Designing a minibinder for a DUF4390 domain-containing protein

The target was a DUF4390 domain-containing protein from an Acidobacteriota bacterium.

Target sequence: MRAFYRGLALALLASAAAGAEPRLSEVRVALEDGSVKVSFELLDAFSDETMERIRTGLPTGFVYQFRLDRDRKRWFDASLAARTLQVVAMYNAVTAEYLVNFKLDGELVESRVVRERLNLELALTRLAGVPIFDLESIDTPDRVLVRARADLGSKTGFLFLPTKVTTGWHRSRKFRATDEAG

Starting binder sequence: EERSAAYDEARDRQLDRQAEIMRRFIEVMERLALSGISQNEYIHLDAWHFLLDHLLDQDVSPEQRRELIRLHREFSRALRRVRRFRRRRRRRR

Co-folded model of the target and the binder:
């Protein structure tokens, strides 16, 4: 057991040393209003280059992928559910404002207008209580968890020579659909 | 007014730059077979179509409005074609 904890501590230190790479903060879940609401921050992904791309007129953003998995899911088991949230910023040169679209599985669920870089960064990188899964769709008494990752697109922003940049999968605490009261 | 003239010139320059980027993108898209459209290219197509819709609601010059209408039509056409193609692929598979 002591050797296991030392191995875990070294892994955590290695992760901290690589903190310049994009990653998600702790994936937090809340069961509210019949939904599994998800919260986290995408870290180290919004840079001056990101801002410059948006200001020059390139749609820029992140795609968040979500899986709802059984606690003891094996590699060959399918997820109970999967959804994708696309968050894309556009610059309106006429109004000098940023439009941010949130599309869940291709359907526009929110369009936000912001003017300041900080609010633009928060809109693109911070999910606060976003309803991702319906509690009614969870047809198991077993514990489940949410896995999330971010797809940052091409490293070069290049249309046809992709170096796809993604975070790793990050998981939430385990919960049951019946835990909604808390 | 000073604010009006300098602001309008800067705004026009940025709008023209955005329109040029969109124009170059749609020209490339029309040369590519629909089967070659990546997810990233689809996201750009969809996002610019949405932005064009908003730009057309703004007070722009008649010349700019005409160009934005043309771009909006081109992006709308491209989106419909890509969406039809993706639906057909899903049904066949």
């Amino acid at each position: 057991m002591r050797a296991f904890y030392r191995g875990l501590a070294l892994a955590l230190l290695a992760s901290a040393a690589a903190g310049a790479e994009p990653r998600l903060s702790e994936v937090r879940v809340a069961l509210e209003d019949g939904s599994v609401k998800v919260s986290f921050e995408l870290l180290d992904a919004f840079s001056d280059e990101t801002m410059e791309r948006i200001r020059t007129g390139l749609p820029t953003g992140f795609v968040y992928q979500f899986r709802l998995d059984r606690d003891r899911k094996r590699w060959f088991d399918a997820s109970l559910a999967a959804r994708t949230l696309q968050v894309v910023a556009m610059y309106n040169a006429v109004t000098a404002e940023y439009l941010v679209n949130f599309k869940l599985d291709g359907e526009l669920v929110e369009s936000r207008v912001v003017r300041e870089r900080l609010n633009l960064e928060l809109a693109l990188t911070r999910l606060a209580g976003v309803p991702i899964f319906d509690l009614e769709s969870i047809d198991t008494p077993d514990r489940v968890l949410v896995r999330a990752r971010a797809d940052l697109g091409s490293k070069t922003g290049f249309l046809f020579l992709p170096t796809k940049v993604t975070t790793g999968w990050h998981r939430s605490r385990k919960f049951r659909a019946t835990d909604e009261a808390g | 007014e000073e604010r009006s003239a300098a602001y309008d010139e800067a705004r026009d320059r940025q709008l023209d730059r955005q329109a040029e980027i969109m124009r170059r993108f749609i020209e490339v898209m029309e040369r590519l077979a629909l089967s070659g459209i990546s997810q990233n290219e689809y996201i750009h197509l969809d996002a610019w179509h949405f932005l064009l819709d908003h730009l057309l609601d703004q007070d722009v010059s008649p010349e700019q409005r005409r160009e934005l209408i043309r771009l909006h039509r081109e992006f709308s056409r491209a989106l419909r074609r890509v969406r039809r193609f993706r639906r057909r692929r899903r049904r066949r598979r």

Every structure and every effect on binding described here was predicted by computation, not measured.

Candidate 1. Gln39Glu, in the binder's second helix, was predicted to be harmless. The glutamine had only grazed Gln86 on a target strand, whereas the glutamate formed a hydrogen bond with it. A carboxylate is a natural partner for an amide, but the bond brought no clear benefit, and the starting design remained the running best.

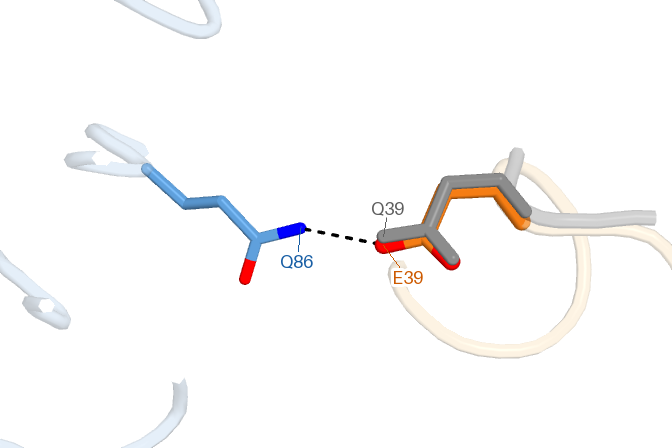
Gln39Glu beside target Gln86, with the old side chain in gray, the new one in orange and target residues in blue. In every panel, a dashed line is a polar contact in that particular model; the text counts only contacts that most of the models share.

Candidate 2. Tyr7Val in the first helix and Leu51Tyr in the second together lowered predicted affinity. Position 7 had no lasting target contact with either side chain. Leu51 had rested on target Met90 and Asn92; tyrosine kept these contacts, added Tyr91 and hydrogen-bonded to the backbone of Tyr91 and Ala93. Although the binder gained some other contacts, its Ala47 and Phe50 left target Met90, and its Ile43 left Val88. The larger ring may have displaced the helix, but neither substitution was tested alone, and both were dropped.

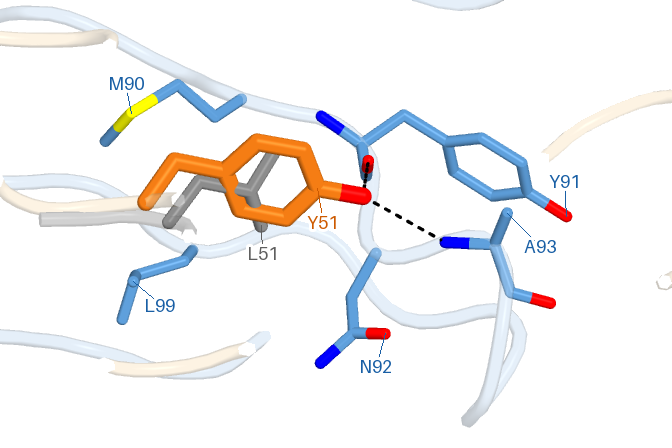
Leu51Tyr with target Met90, Tyr91, Asn92, Ala93 and Leu99.

Candidate 3. With Arg11Met, in the first helix, predicted affinity was much lower. Methionine lay against the target's loop residue Val94, as arginine had, but the binder shifted. Its Tyr7 reached Val94 and its Gln14 gained backbone hydrogen bonds, while Leu15 lost Val94 and Gln18 lost its hold on Gly57 and Tyr91. A flexible nonpolar chain was apparently not enough, suggesting a role for arginine's charged tip that the contacts did not reveal. Arg11 stayed.

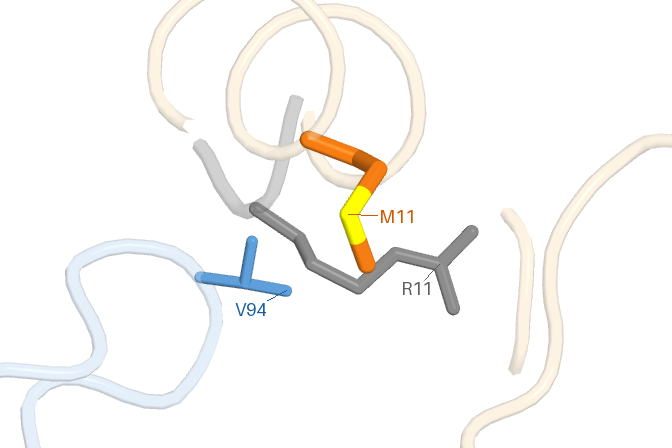
Arg11Met near target Val94, with the old binder superimposed on the new pose.

Candidate 4. Phe25Leu in the first helix, paired with His44Glu in the second, left predicted affinity about the same. Neither residue at position 25 made steady contact. His44 had leaned on the target's loop residue Pro59 and hydrogen-bonded to its backbone, while glutamate merely brushed it. Binder Ile43, Trp48 and Leu51 also lost contacts, and His54 gained a hydrogen bond to target Asn92. The histidine's bond at position 44 thus seemed dispensable, but the pair was not adopted.

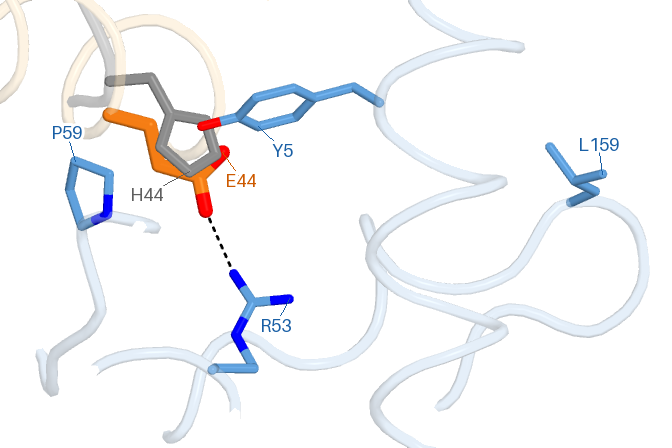
His44Glu with target Tyr5, Arg53, Pro59 and Leu159.

Candidate 5. Arg11Tyr was predicted to be very harmful. Arginine had packed against target Val94, but with tyrosine the binder could not be placed reliably, leaving no new contacts to interpret. Since both methionine and an aromatic ring fared badly, arginine's combination of reach and charge probably mattered. The running best was unchanged.

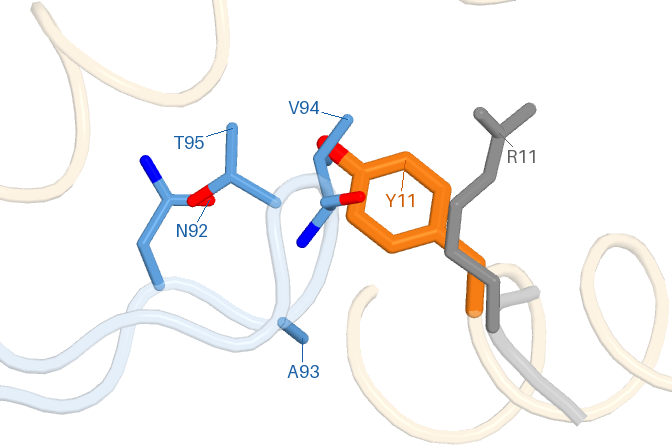
Arg11Tyr, overlaid on the earlier design's pose, near target Asn92, Ala93, Val94 and Thr95.

Candidate 6. Combining Phe25Leu with Phe50Lys sharply lowered predicted affinity. Phe50, in the second helix, had covered Met90 and Asn101 on the target's strands, and the variant had no dependable pose. Phe25Leu had been tolerated in candidate 4, so suspicion fell on the lysine, which put a charge where a ring had met methionine. That remained an inference, and both substitutions were discarded.

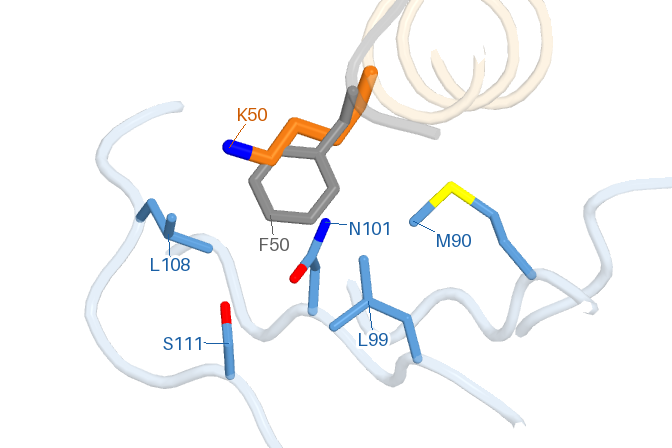
Phe50Lys with target Met90, Leu99, Asn101, Leu108 and Ser111.

Candidate 7. Ile43Lys and Phe50Tyr, both in the second helix, were predicted to be strongly harmful together. Ile43 had sat on target Gln86 and Val88, and Phe50 on Met90 and Asn101. The new binding arrangement was too uncertain to read. Each substitution added polarity to a packing side chain, which could make burial costly, but their effects could not be separated. Neither was kept.

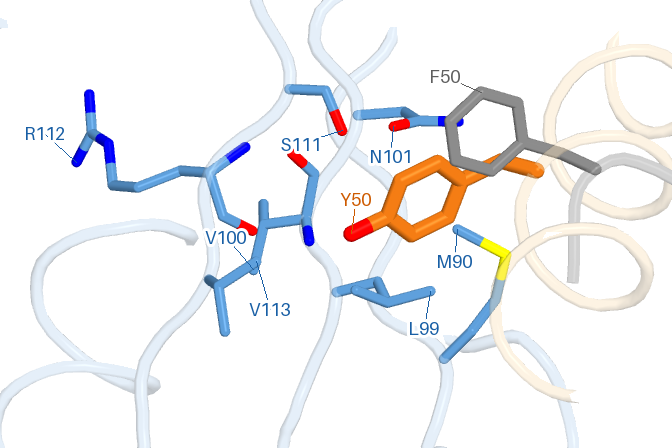
Phe50Tyr, overlaid on the earlier design's pose, among target residues including Met90, Leu99 and Asn101.

Candidate 8. Predicted affinity fell steeply with Arg11Val plus Leu51Trp. The original residues had contacted target Val94 and the Met90–Asn92 stretch, respectively, and no trustworthy pose emerged for their replacements. Losing arginine had already been costly on its own, so this result said little about whether tryptophan was too bulky. The pair was set aside.

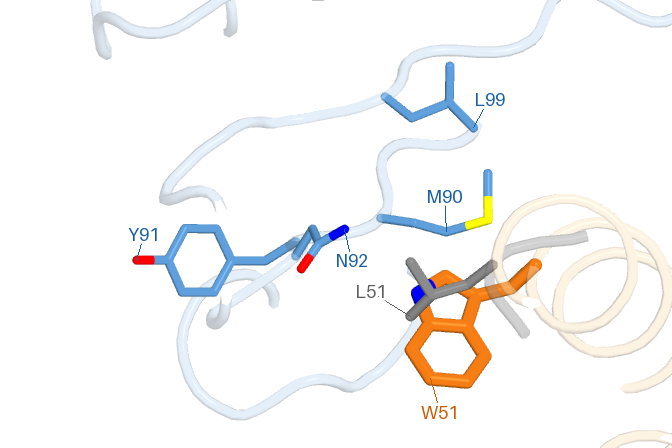
Leu51Trp with target Met90, Tyr91, Asn92 and Leu99.

Candidate 9. Ser76Thr, in the third helix, was predicted to be harmless. Neither side chain made sustained contact with the target, so the extra methyl group presumably had little to act on. The starting design was still the running best.

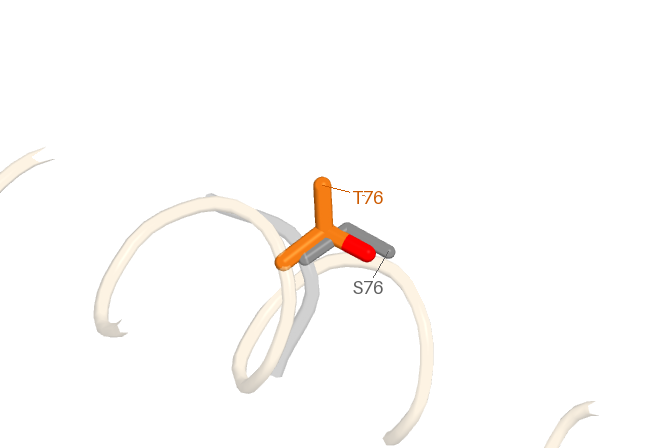
Ser76Thr, with no target residue close enough to be drawn.

Candidate 10. His44Arg together with Leu51Val gave far lower predicted affinity. His44 had engaged target Pro59, and Leu51 had engaged Met90 and Asn92; the variant found no convincing placement. Arginine may have fitted poorly beside the proline, or valine, shorter and less suited to helices, may have supported the interface less well. The cause was unresolved, and neither substitution was retained.

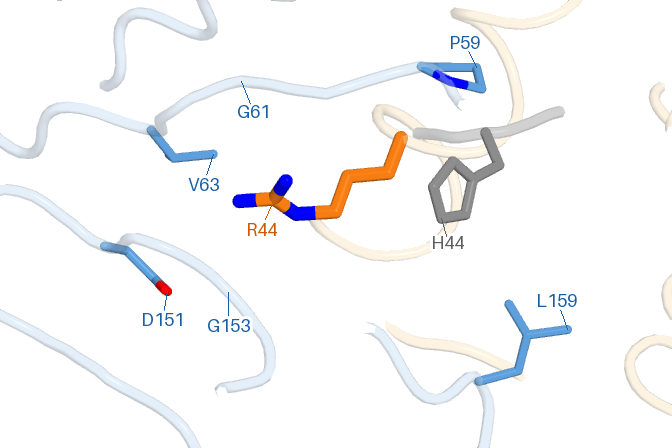
His44Arg, overlaid on the earlier design's pose, with target residues including Pro59, Val63, Asp151 and Leu159.

Candidate 11. Leu15Arg, in the first helix, was predicted to be severely harmful. Leucine had made a hydrophobic contact with target Val94, and arginine left the pose uncertain. Although arginine suited position 11, one turn away, this position seemed to need a nonpolar partner for the same valine. Leu15 was kept.

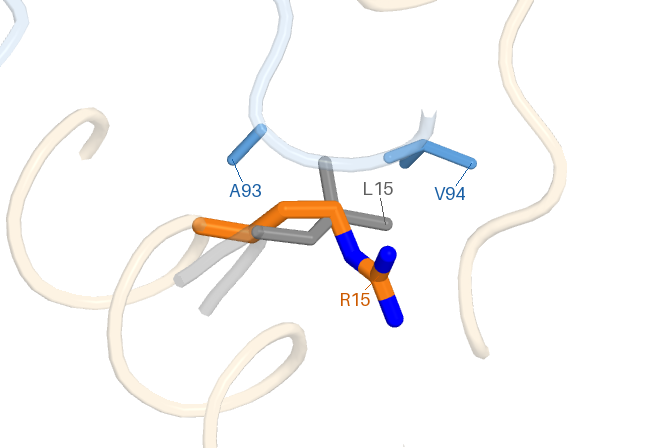
Leu15Arg beside target Ala93 and Val94.

Candidate 12. Asn40Phe and His44Met, both in the second helix, raised predicted affinity. Position 40 had no steady target contact before or after. Methionine gave up histidine's hydrogen bond to the Pro59 backbone and only lightly touched target Leu58 and Pro59. A nonpolar chain might suit that loop, and both new residues generally favor helices more than the old ones, but the contacts did not explain the gain or assign it to either substitution. This design became the running best.

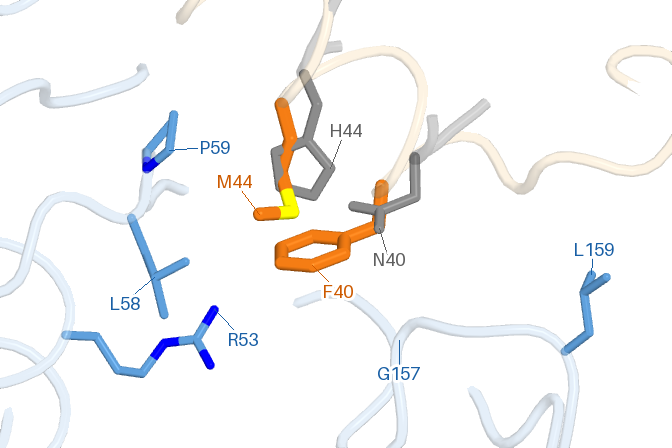
His44Met and Asn40Phe with target Arg53, Leu58, Pro59, Gly157 and Leu159.

Candidate 13. Leu15Trp and Ile21Gln, in the first helix of the new running best, made predicted affinity much lower. Leu15 had packed on target Val94, while Ile21 had skimmed Thr56 and Leu58. No reliable complex was obtained. Position 15 may need leucine's modest size as well as its nonpolar character, though the polar glutamine could also have been responsible. Both were rejected.

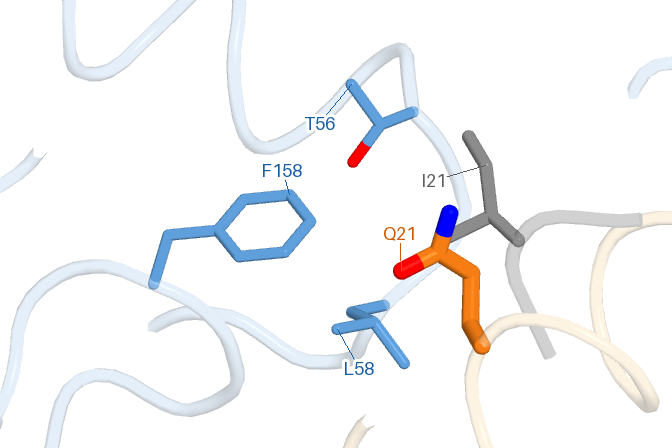
Ile21Gln with target Thr56, Leu58 and Phe158.

Candidate 14. Gln39Glu, now alongside Phe40 and Met44, was predicted to be helpful. Glutamine's faint contacts with target Val63, Gln86 and Asp151 gave way to a hydrogen bond with Gln86. Binder Ile21 also settled against target Thr56, while Gln18 lost its bond to the Ala93 backbone. The same bond to Gln86 had brought no clear gain in candidate 1, so its value appeared to depend on the neighboring substitutions. Glu39 joined the running best.

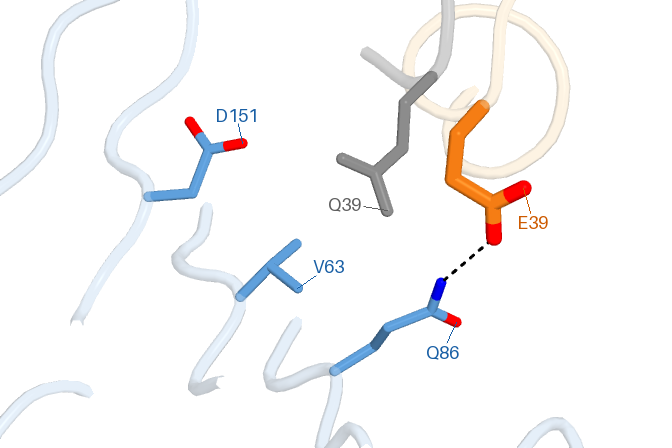
Gln39Glu with target Val63, Gln86 and Asp151.

Candidate 15. For Ala47Gly, in the second helix, predicted affinity was lower. Alanine had nestled against target Pro59 and Met90, both of which glycine scarcely reached. Removing the methyl group probably left a gap, and glycine's flexibility may also have weakened the helix. Ala47 stayed.

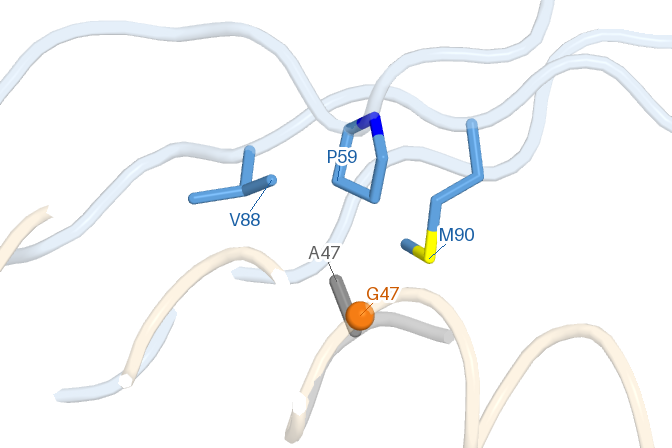
Ala47Gly with target Pro59, Val88 and Met90.

The best design overall was candidate 14, which carried Gln39Glu, Asn40Phe and His44Met. Its predicted affinity was higher than that of the starting design, and its interface was modelled with confidence.

Final binder sequence: EERSAAYDEARDRQLDRQAEIMRRFIEVMERLALSGISEFEYIMLDAWHFLLDHLLDQDVSPEQRRELIRLHREFSRALRRVRRFRRRRRRRR

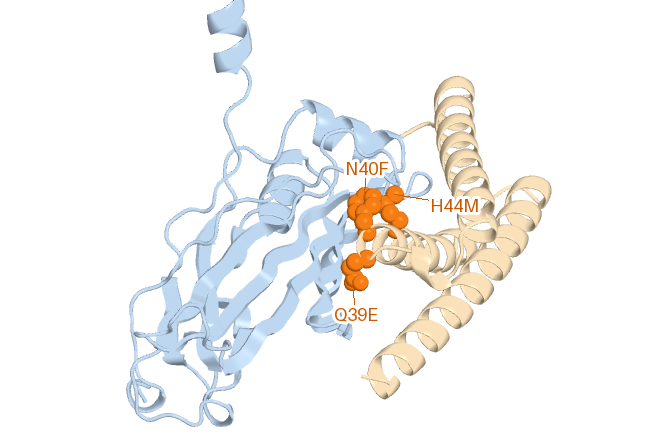
The whole final complex, with the target in pale blue, the binder in pale orange and side chains that differ from the start as orange spheres.

The predictions favored a largely nonpolar face on the binder's second helix: Ile43 against target Gln86 and Val88, a small Ala47 against Pro59 and Met90, and Phe50 and Leu51 around Met90. Of these, only Ala47 was tested alone. Binder Trp48 on the target's Gly57–Pro59 loop and the salt bridge from binder Asp46 to target Lys103 were also part of the final interface, but were never varied. In the first helix, the predictions favored long, charged Arg11 and nonpolar Leu15 against target Val94. Phe40 and Met44 were favored as a pair, and with them Glu39 as a hydrogen-bond acceptor for target Gln86.

The predictions argued against replacing Arg11, putting arginine at position 15 or trimming Ala47 to glycine. Less certainly, because the substitutions came in pairs, they also disfavored added bulk at position 15, added polarity at 21, 43 and 50, arginine at 44, and larger or smaller side chains at 51.